The starting design is a 118-residue nanobody set against strands and loops of a cupin type-2 domain-containing protein from Dietzia.

Target sequence: MTFREITIEPGAGTGEHCHYGQLIAVVEQGELTHYADIHPGGVHVYSAGESIIEGAGYPHEGRNEGDEDVVLMVTYVIPEGKPLAETDLANCDH

Starting nanobody: EVQLQESGGGLVQAGGSLRLSCAASGSISSFSRMGWYRQAPGKQREVVAVIYSSGRTLYVDSVKGRFTISRDNAKNTVYLQMNSLKPEDTAVYYCNVEPPEWLSKGEWGKGTLVTVSS

Predicted complex (target, then binder):
Amino acid sequence: MTFREITIEPGAGTGEHCHYGQLIAVVEQGELTHYADIHPGGVHVYSAGESIIEGAGYPHEGRNEGDEDVVLMVTYVIPEGKPLAETDLANCDH
Amino acid sequence: EVQLQESGGGLVQAGGSLRLSCAASGSISSFSRMGWYRQAPGKQREVVAVIYSSGRTLYVDSVKGRFTISRDNAKNTVYLQMNSLKPEDTAVYYCNVEPPEWLSKGEWGKGTLVTVSS
Repeated sequence: MTFREITIEPGAGTGEHCHYGQLIAVVEQGELTHYADIHPGGVHVYSAGESIIEGAGYPHEGRNEGDEDVVLMVTYVIPEGKPLAETDLANCDH
Repeated sequence: EVQLQESGGGLVQAGGSLRLSCAASGSISSFSRMGWYRQAPGKQREVVAVIYSSGRTLYVDSVKGRFTISRDNAKNTVYLQMNSLKPEDTAVYYCNVEPPEWLSKGEWGKGTLVTVSS
């Protein structure tokens, strides 16, 4: 397991990517706008105090579309030897 | 730093169409994400449509089937074709692009006003 604190400035984002395992995040501050086909309408907003569970394989991105920093507390449950994020979308579910 | 300039806004009657253009001062082929947002008076800016470098597109439910996002890399331009316009589509429309780098900020255009009269 790997733990990260991620800060996303207003107007910034993660880019489209997927994971090789499960990611569990809590929004500590701000609102994260999450884009993925698994959401009704393709987008969901997570507010401070909410948790996010990202399963393996599907492409997604997170963005800060607000005016304050978004702070995420993230736990990665990723197979040993695999990167925390995969940005080559050919390696993601299609 | 890429500069973005929207055009194509204006006044149109309900049921009409407009095509918005977003001209970039440099190559758009390097951006992982390009999109259109809108801001109505008294409301926060909201996503309308997104196109990714993969070619995947995403539309907010209120515009699905009416709006189409596209890009022309040779002209460094992103488009939004808006059909079957409704008064609730009235807003300032902004173009946005995002580079592939993790947690980098994107660039915004200055906006173009679309007014849909009943």

Numbering is sequential along each chain, with no antibody scheme. All structures and binding outcomes here come from computation, not measurement.

The binder's Arg33 (CDR1), Tyr37 (framework) and Glu98 (CDR3) meet a charged patch formed by target Glu61, Arg63 and Glu65. CDR2 lies against target Glu16, Tyr35 and Asp37, while CDR3 reaches target Ile6, Ile8 and the loop after them. Each round makes one swap in the working design, the best binder so far.

## Round 1: Position 103

What happens on changing leucine 103 to proline in CDR3? Predicted binding is weaker. Leucine rests against target Ile8 and shares a backbone hydrogen bond with target Gly13. The variant cannot be placed reliably, but proline's rigid ring and missing amide hydrogen may disrupt that pairing.

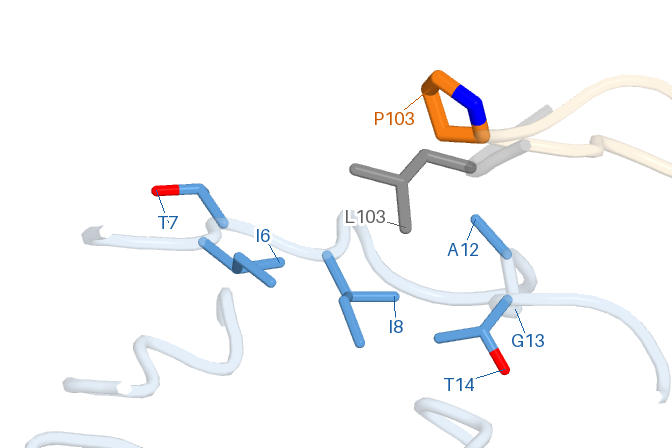
Leucine 103 (gray) to proline (orange), with target residues including Ile8 and Gly13 in blue. The close-ups each come from a single predicted structure, whose polar contacts are dashed; some don't hold up in repeat predictions, and the text doesn't count them.

## Round 2: Position 52

How does tyrosine 52 to arginine fare in CDR2? It is about level by the score, so tyrosine stays. Tyrosine packs against target Glu16 and Glu61, hydrogen-bonding to the latter. Arginine forms salt bridges with both, perhaps offset by hydrogen bonds lost at binder Arg33 and Glu98.

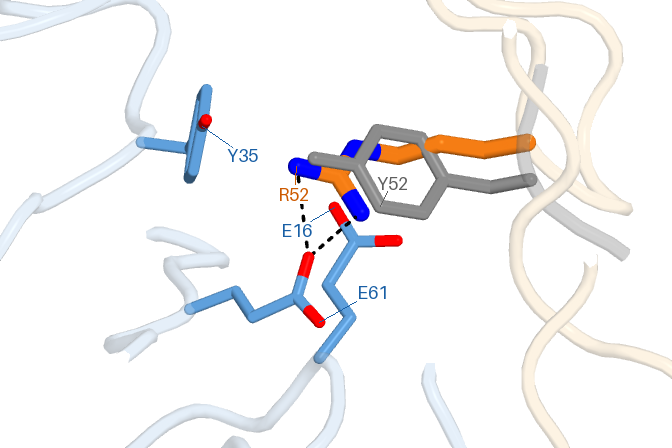
Tyrosine 52 to arginine, beside target Glu16, Tyr35 and Glu61.

## Round 3: Position 58

Does changing leucine 58 to methionine in CDR2 matter? Predicted binding hardly changes, and leucine remains. Both hydrophobic side chains lie against target Tyr35 and Gly42, apparently doing the same job.

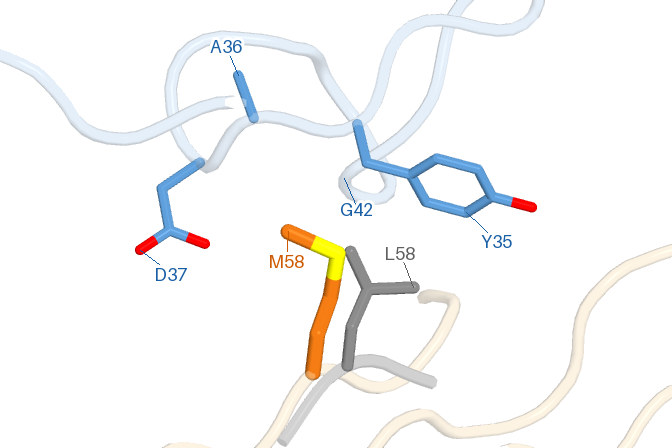
Leucine 58 to methionine, near target Tyr35 and Gly42.

## Round 4: Position 33

What about arginine 33 to isoleucine in CDR1? The result is a far poorer predicted binder. Arginine hydrogen-bonds to target Tyr35 and forms a salt bridge with target Glu61. No dependable structure emerges for isoleucine, but its nonpolar side chain could supply neither interaction.

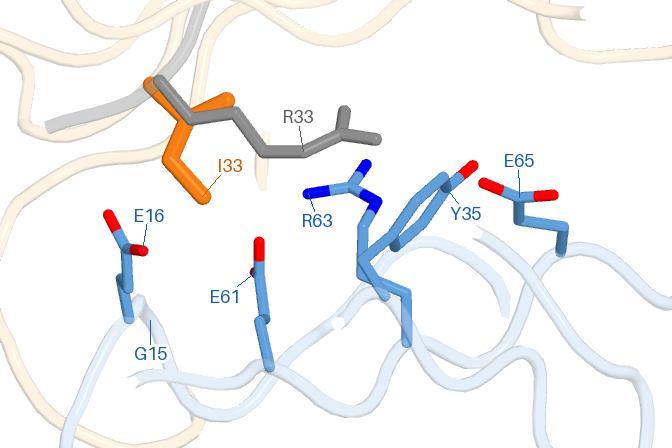
Arginine 33 to isoleucine, with target Tyr35, Glu61 and Arg63.

## Round 5: Position 103

How does leucine 103 to isoleucine compare? It is inferior by the score, and its placement is uncertain. Branching nearer the backbone may spoil the fit that leucine has against target Ile8 and Gly13.

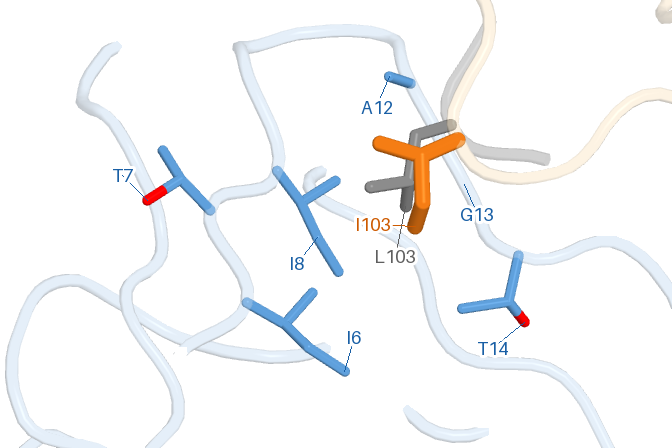
Leucine 103 to isoleucine, near target Ile8 and Gly13.

## Round 6: Position 58

What follows from changing leucine 58 to glutamine? The variant is predicted to bind about equally well and is not kept. Glutamine trades packing against target Tyr35 for a hydrogen bond to target Asp37, while some CDR3 contacts drop away. Gains and losses seem to cancel.

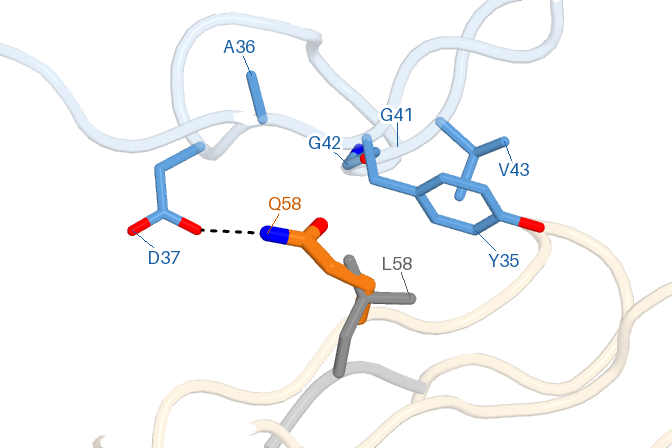
Leucine 58 to glutamine, beside target Tyr35, Asp37 and Gly42.

## Round 7: Position 33

Where does arginine 33 to tyrosine lead? To much weaker predicted binding, with no trustworthy model of the complex. Tyrosine can hydrogen-bond, but like isoleucine it lacks arginine's positive charge, which probably matters near target Glu61.

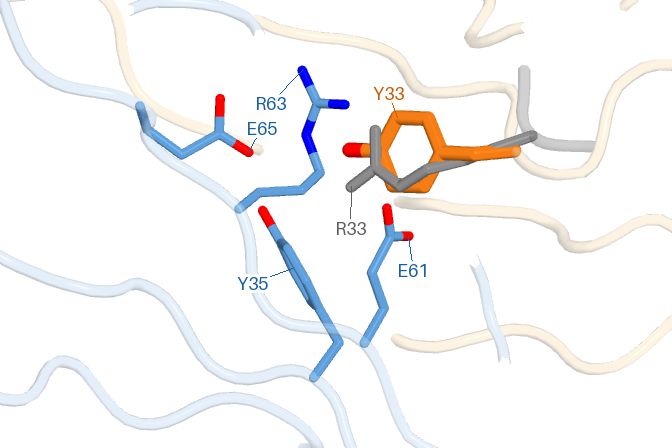
Arginine 33 to tyrosine, with target Glu61, Arg63 and Glu65.

## Round 8: Position 56

What does arginine 56 to lysine do in CDR2? The two are comparable by the score, and arginine stays. Arginine pairs with target Glu16 and Asp37, lysine only with Glu16, suggesting that the Asp37 salt bridge is dispensable.

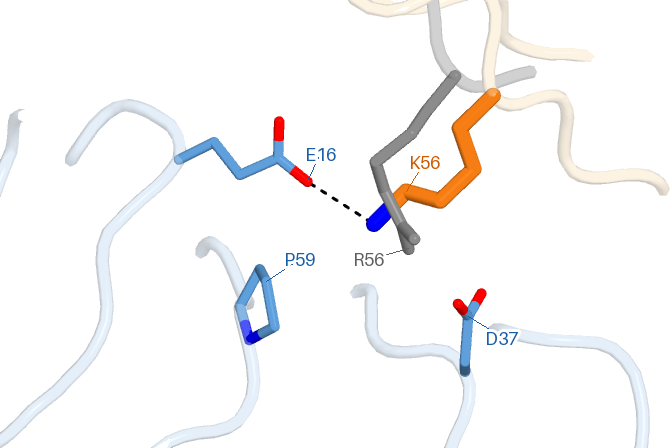
Arginine 56 to lysine, near target Glu16 and Asp37.

## Round 9: Position 96

How does the design respond to changing asparagine 96 to glycine? It becomes a poorer predicted binder, with no clear placement. Asparagine only grazes target Arg63, so contacts explain little. Glycine might loosen the base of CDR3.

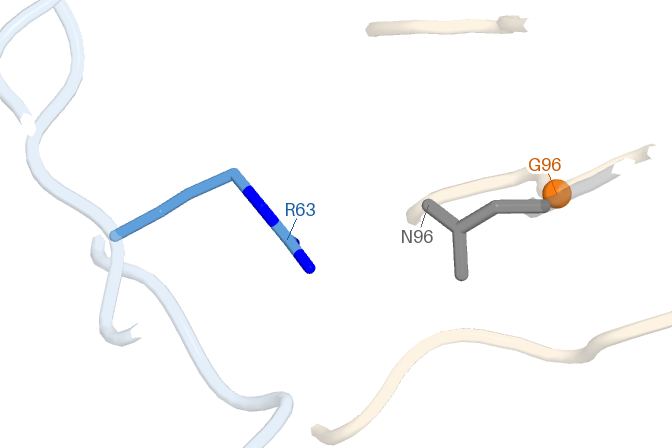
Asparagine 96 to glycine, beside target Arg63.

## Round 10: Position 59

What comes of changing tyrosine 59 to serine in CDR2? This variant is superior by the score and becomes the working design. Either residue merely brushes target Gly41, so the contacts do not explain the gain.

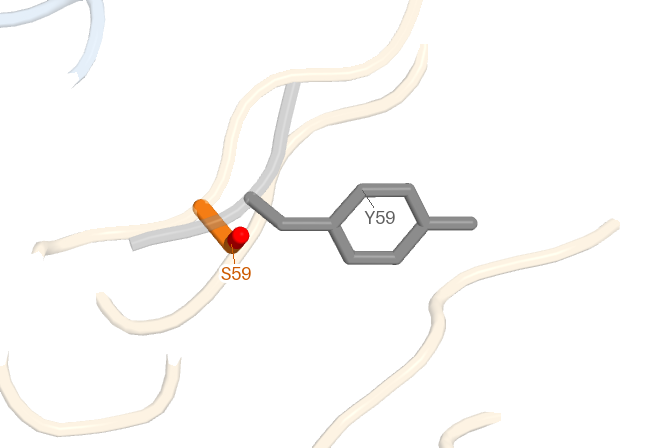
Tyrosine 59 to serine, with no target residue near enough to draw.

## Round 11: Position 52

And tyrosine 52 to aspartate? The variant is predicted to bind far more weakly. Its geometry is unresolved, but repulsion from target Glu16 and Glu61 is a likely cause, since neutral tyrosine and positive arginine are both accepted here.

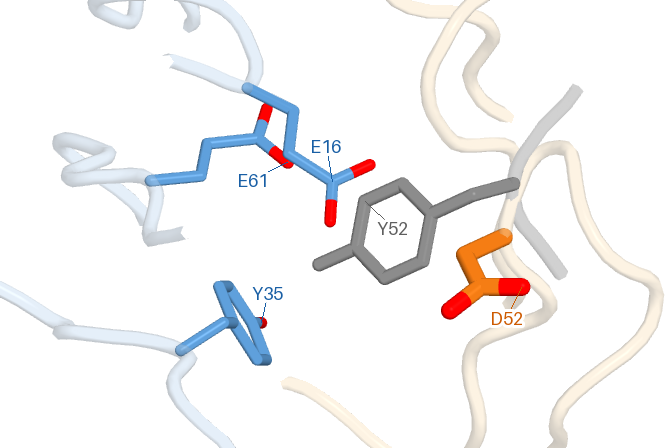
Tyrosine 52 to aspartate, with target Glu16 and Glu61.

## Round 12: Position 58

How does leucine 58 to tyrosine fare? It gives a better predicted binder and is carried forward. Tyrosine keeps leucine's contacts with target Tyr35 and Gly42, extends to Ala36 and Asp37, and hydrogen-bonds to Asp37. This wider coverage may explain the gain, though other contacts also shift, including a new hydrogen bond from binder Ser54 to target Glu16.

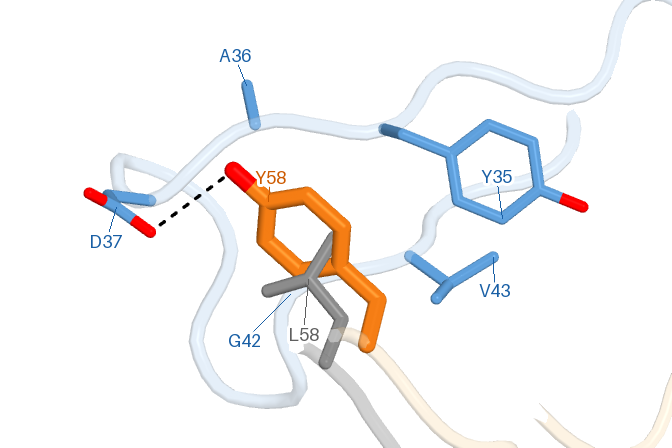
Leucine 58 to tyrosine, among target Tyr35, Ala36, Asp37 and Gly42.

## Round 13: Position 58

What about tyrosine 58 to valine? Predicted binding weakens, so tyrosine stays. Valine still touches target Tyr35 and Gly42 but loses Ala36 and Asp37, supporting the idea that the ring's reach helps.

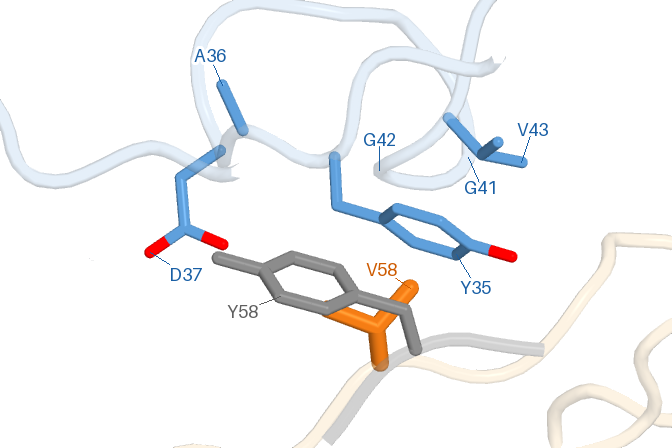
Tyrosine 58 to valine, near target Tyr35, Asp37 and Gly42.

## Round 14: Position 106

What does glycine 106 to aspartate do in CDR3? The variant is predicted to bind more tightly and becomes the working design. Glycine has no lasting contact, whereas aspartate forms a backbone hydrogen bond with target Gly11 and a salt bridge with target Arg63. These plausibly anchor this end of CDR3.

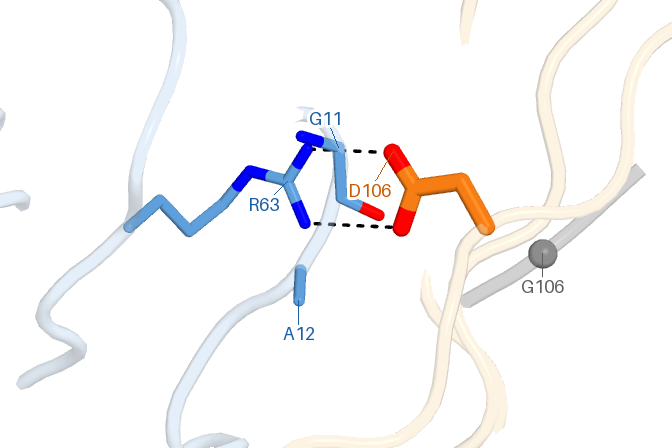
Glycine 106 to aspartate, with target Gly11, Ala12 and Arg63.

## Round 15: Position 103

How does leucine 103 to tryptophan compare? It is far inferior by the score. Tryptophan retains the contacts with target Ile8 and Gly13 and adds Ile6 and Thr14, but binder Trp102 loses its hold on target Ile6. Crowding is possible, although the contacts hardly explain so large a drop.

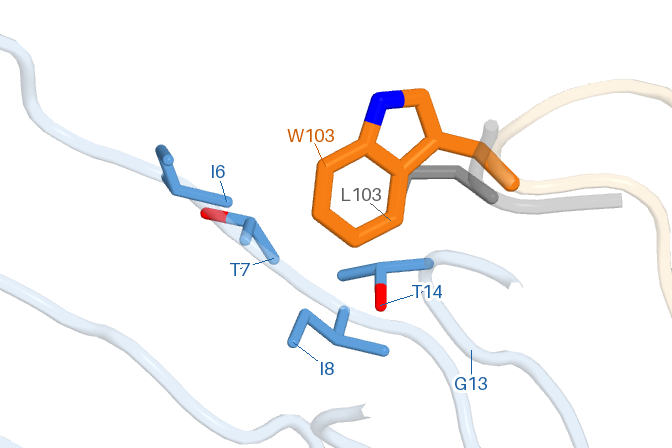
Leucine 103 to tryptophan, beside target Ile6, Ile8, Gly13 and Thr14.

## Round 16: Position 98

What happens on changing glutamate 98 to histidine in CDR3? The variant is a poorer predicted binder, so glutamate stays. Histidine hydrogen-bonds to the backbone of target Gly13 but gives up the salt bridge to target Arg63. That pairing appears worth keeping despite the like charge of nearby target Glu61.

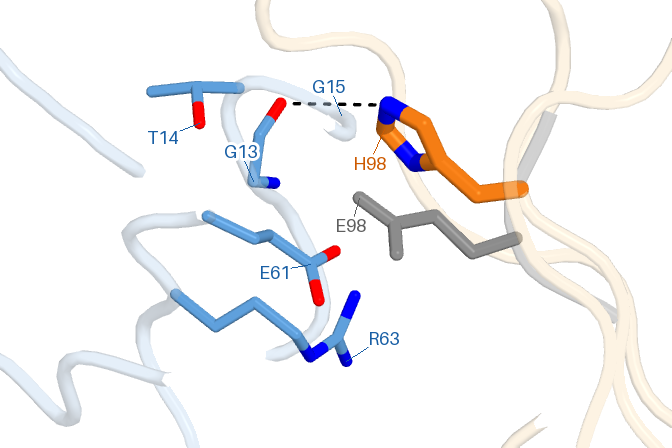
Glutamate 98 to histidine, near target Gly13, Glu61 and Arg63.

## The final design

The best design combines tyrosine 59 to serine, leucine 58 to tyrosine and glycine 106 to aspartate. It is far superior to the start by the score, and its interface is predicted with moderate confidence.

Final nanobody: EVQLQESGGGLVQAGGSLRLSCAASGSISSFSRMGWYRQAPGKQREVVAVIYSSGRTYSVDSVKGRFTISRDNAKNTVYLQMNSLKPEDTAVYYCNVEPPEWLSKDEWGKGTLVTVSS

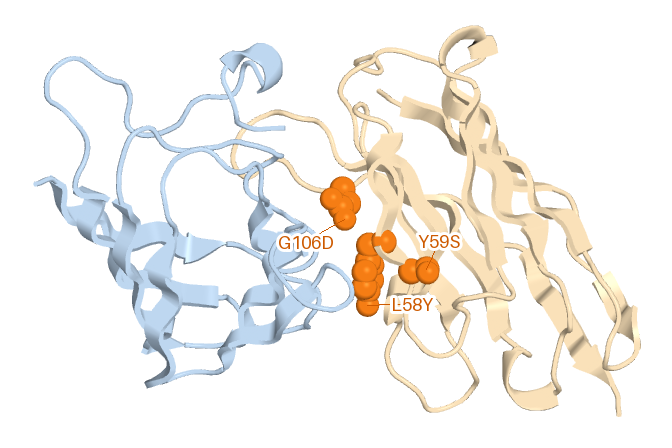
The final complex, with the target pale blue, the binder pale orange and the changed side chains as orange spheres.

## What this target wants

The predictions favor matching the target's mixed charges. Binder Arg33, which pairs with target Glu65 in the final model, and a positive residue at 56 suit the acidic sites. Binder Glu98 and Asp106 suit target Arg63, while the untested binder Tyr37 hydrogen-bonds to target Arg63 and Glu65.

For packing, they favor binder Tyr58 over target Tyr35, Gly42 and Val43, and binder Tyr52 against target Glu16 and Glu61, where arginine does about as well. Binder Leu103 fits target Ile8 and Gly13, beside binder Trp102 on target Ile6. Serine is preferred to tyrosine at binder position 59 for unclear reasons.

In the binder, the predictions argue against removing the charge at 33 or 98, and against aspartate at 52, valine at 58, glycine at 96, and proline, isoleucine or tryptophan at 103.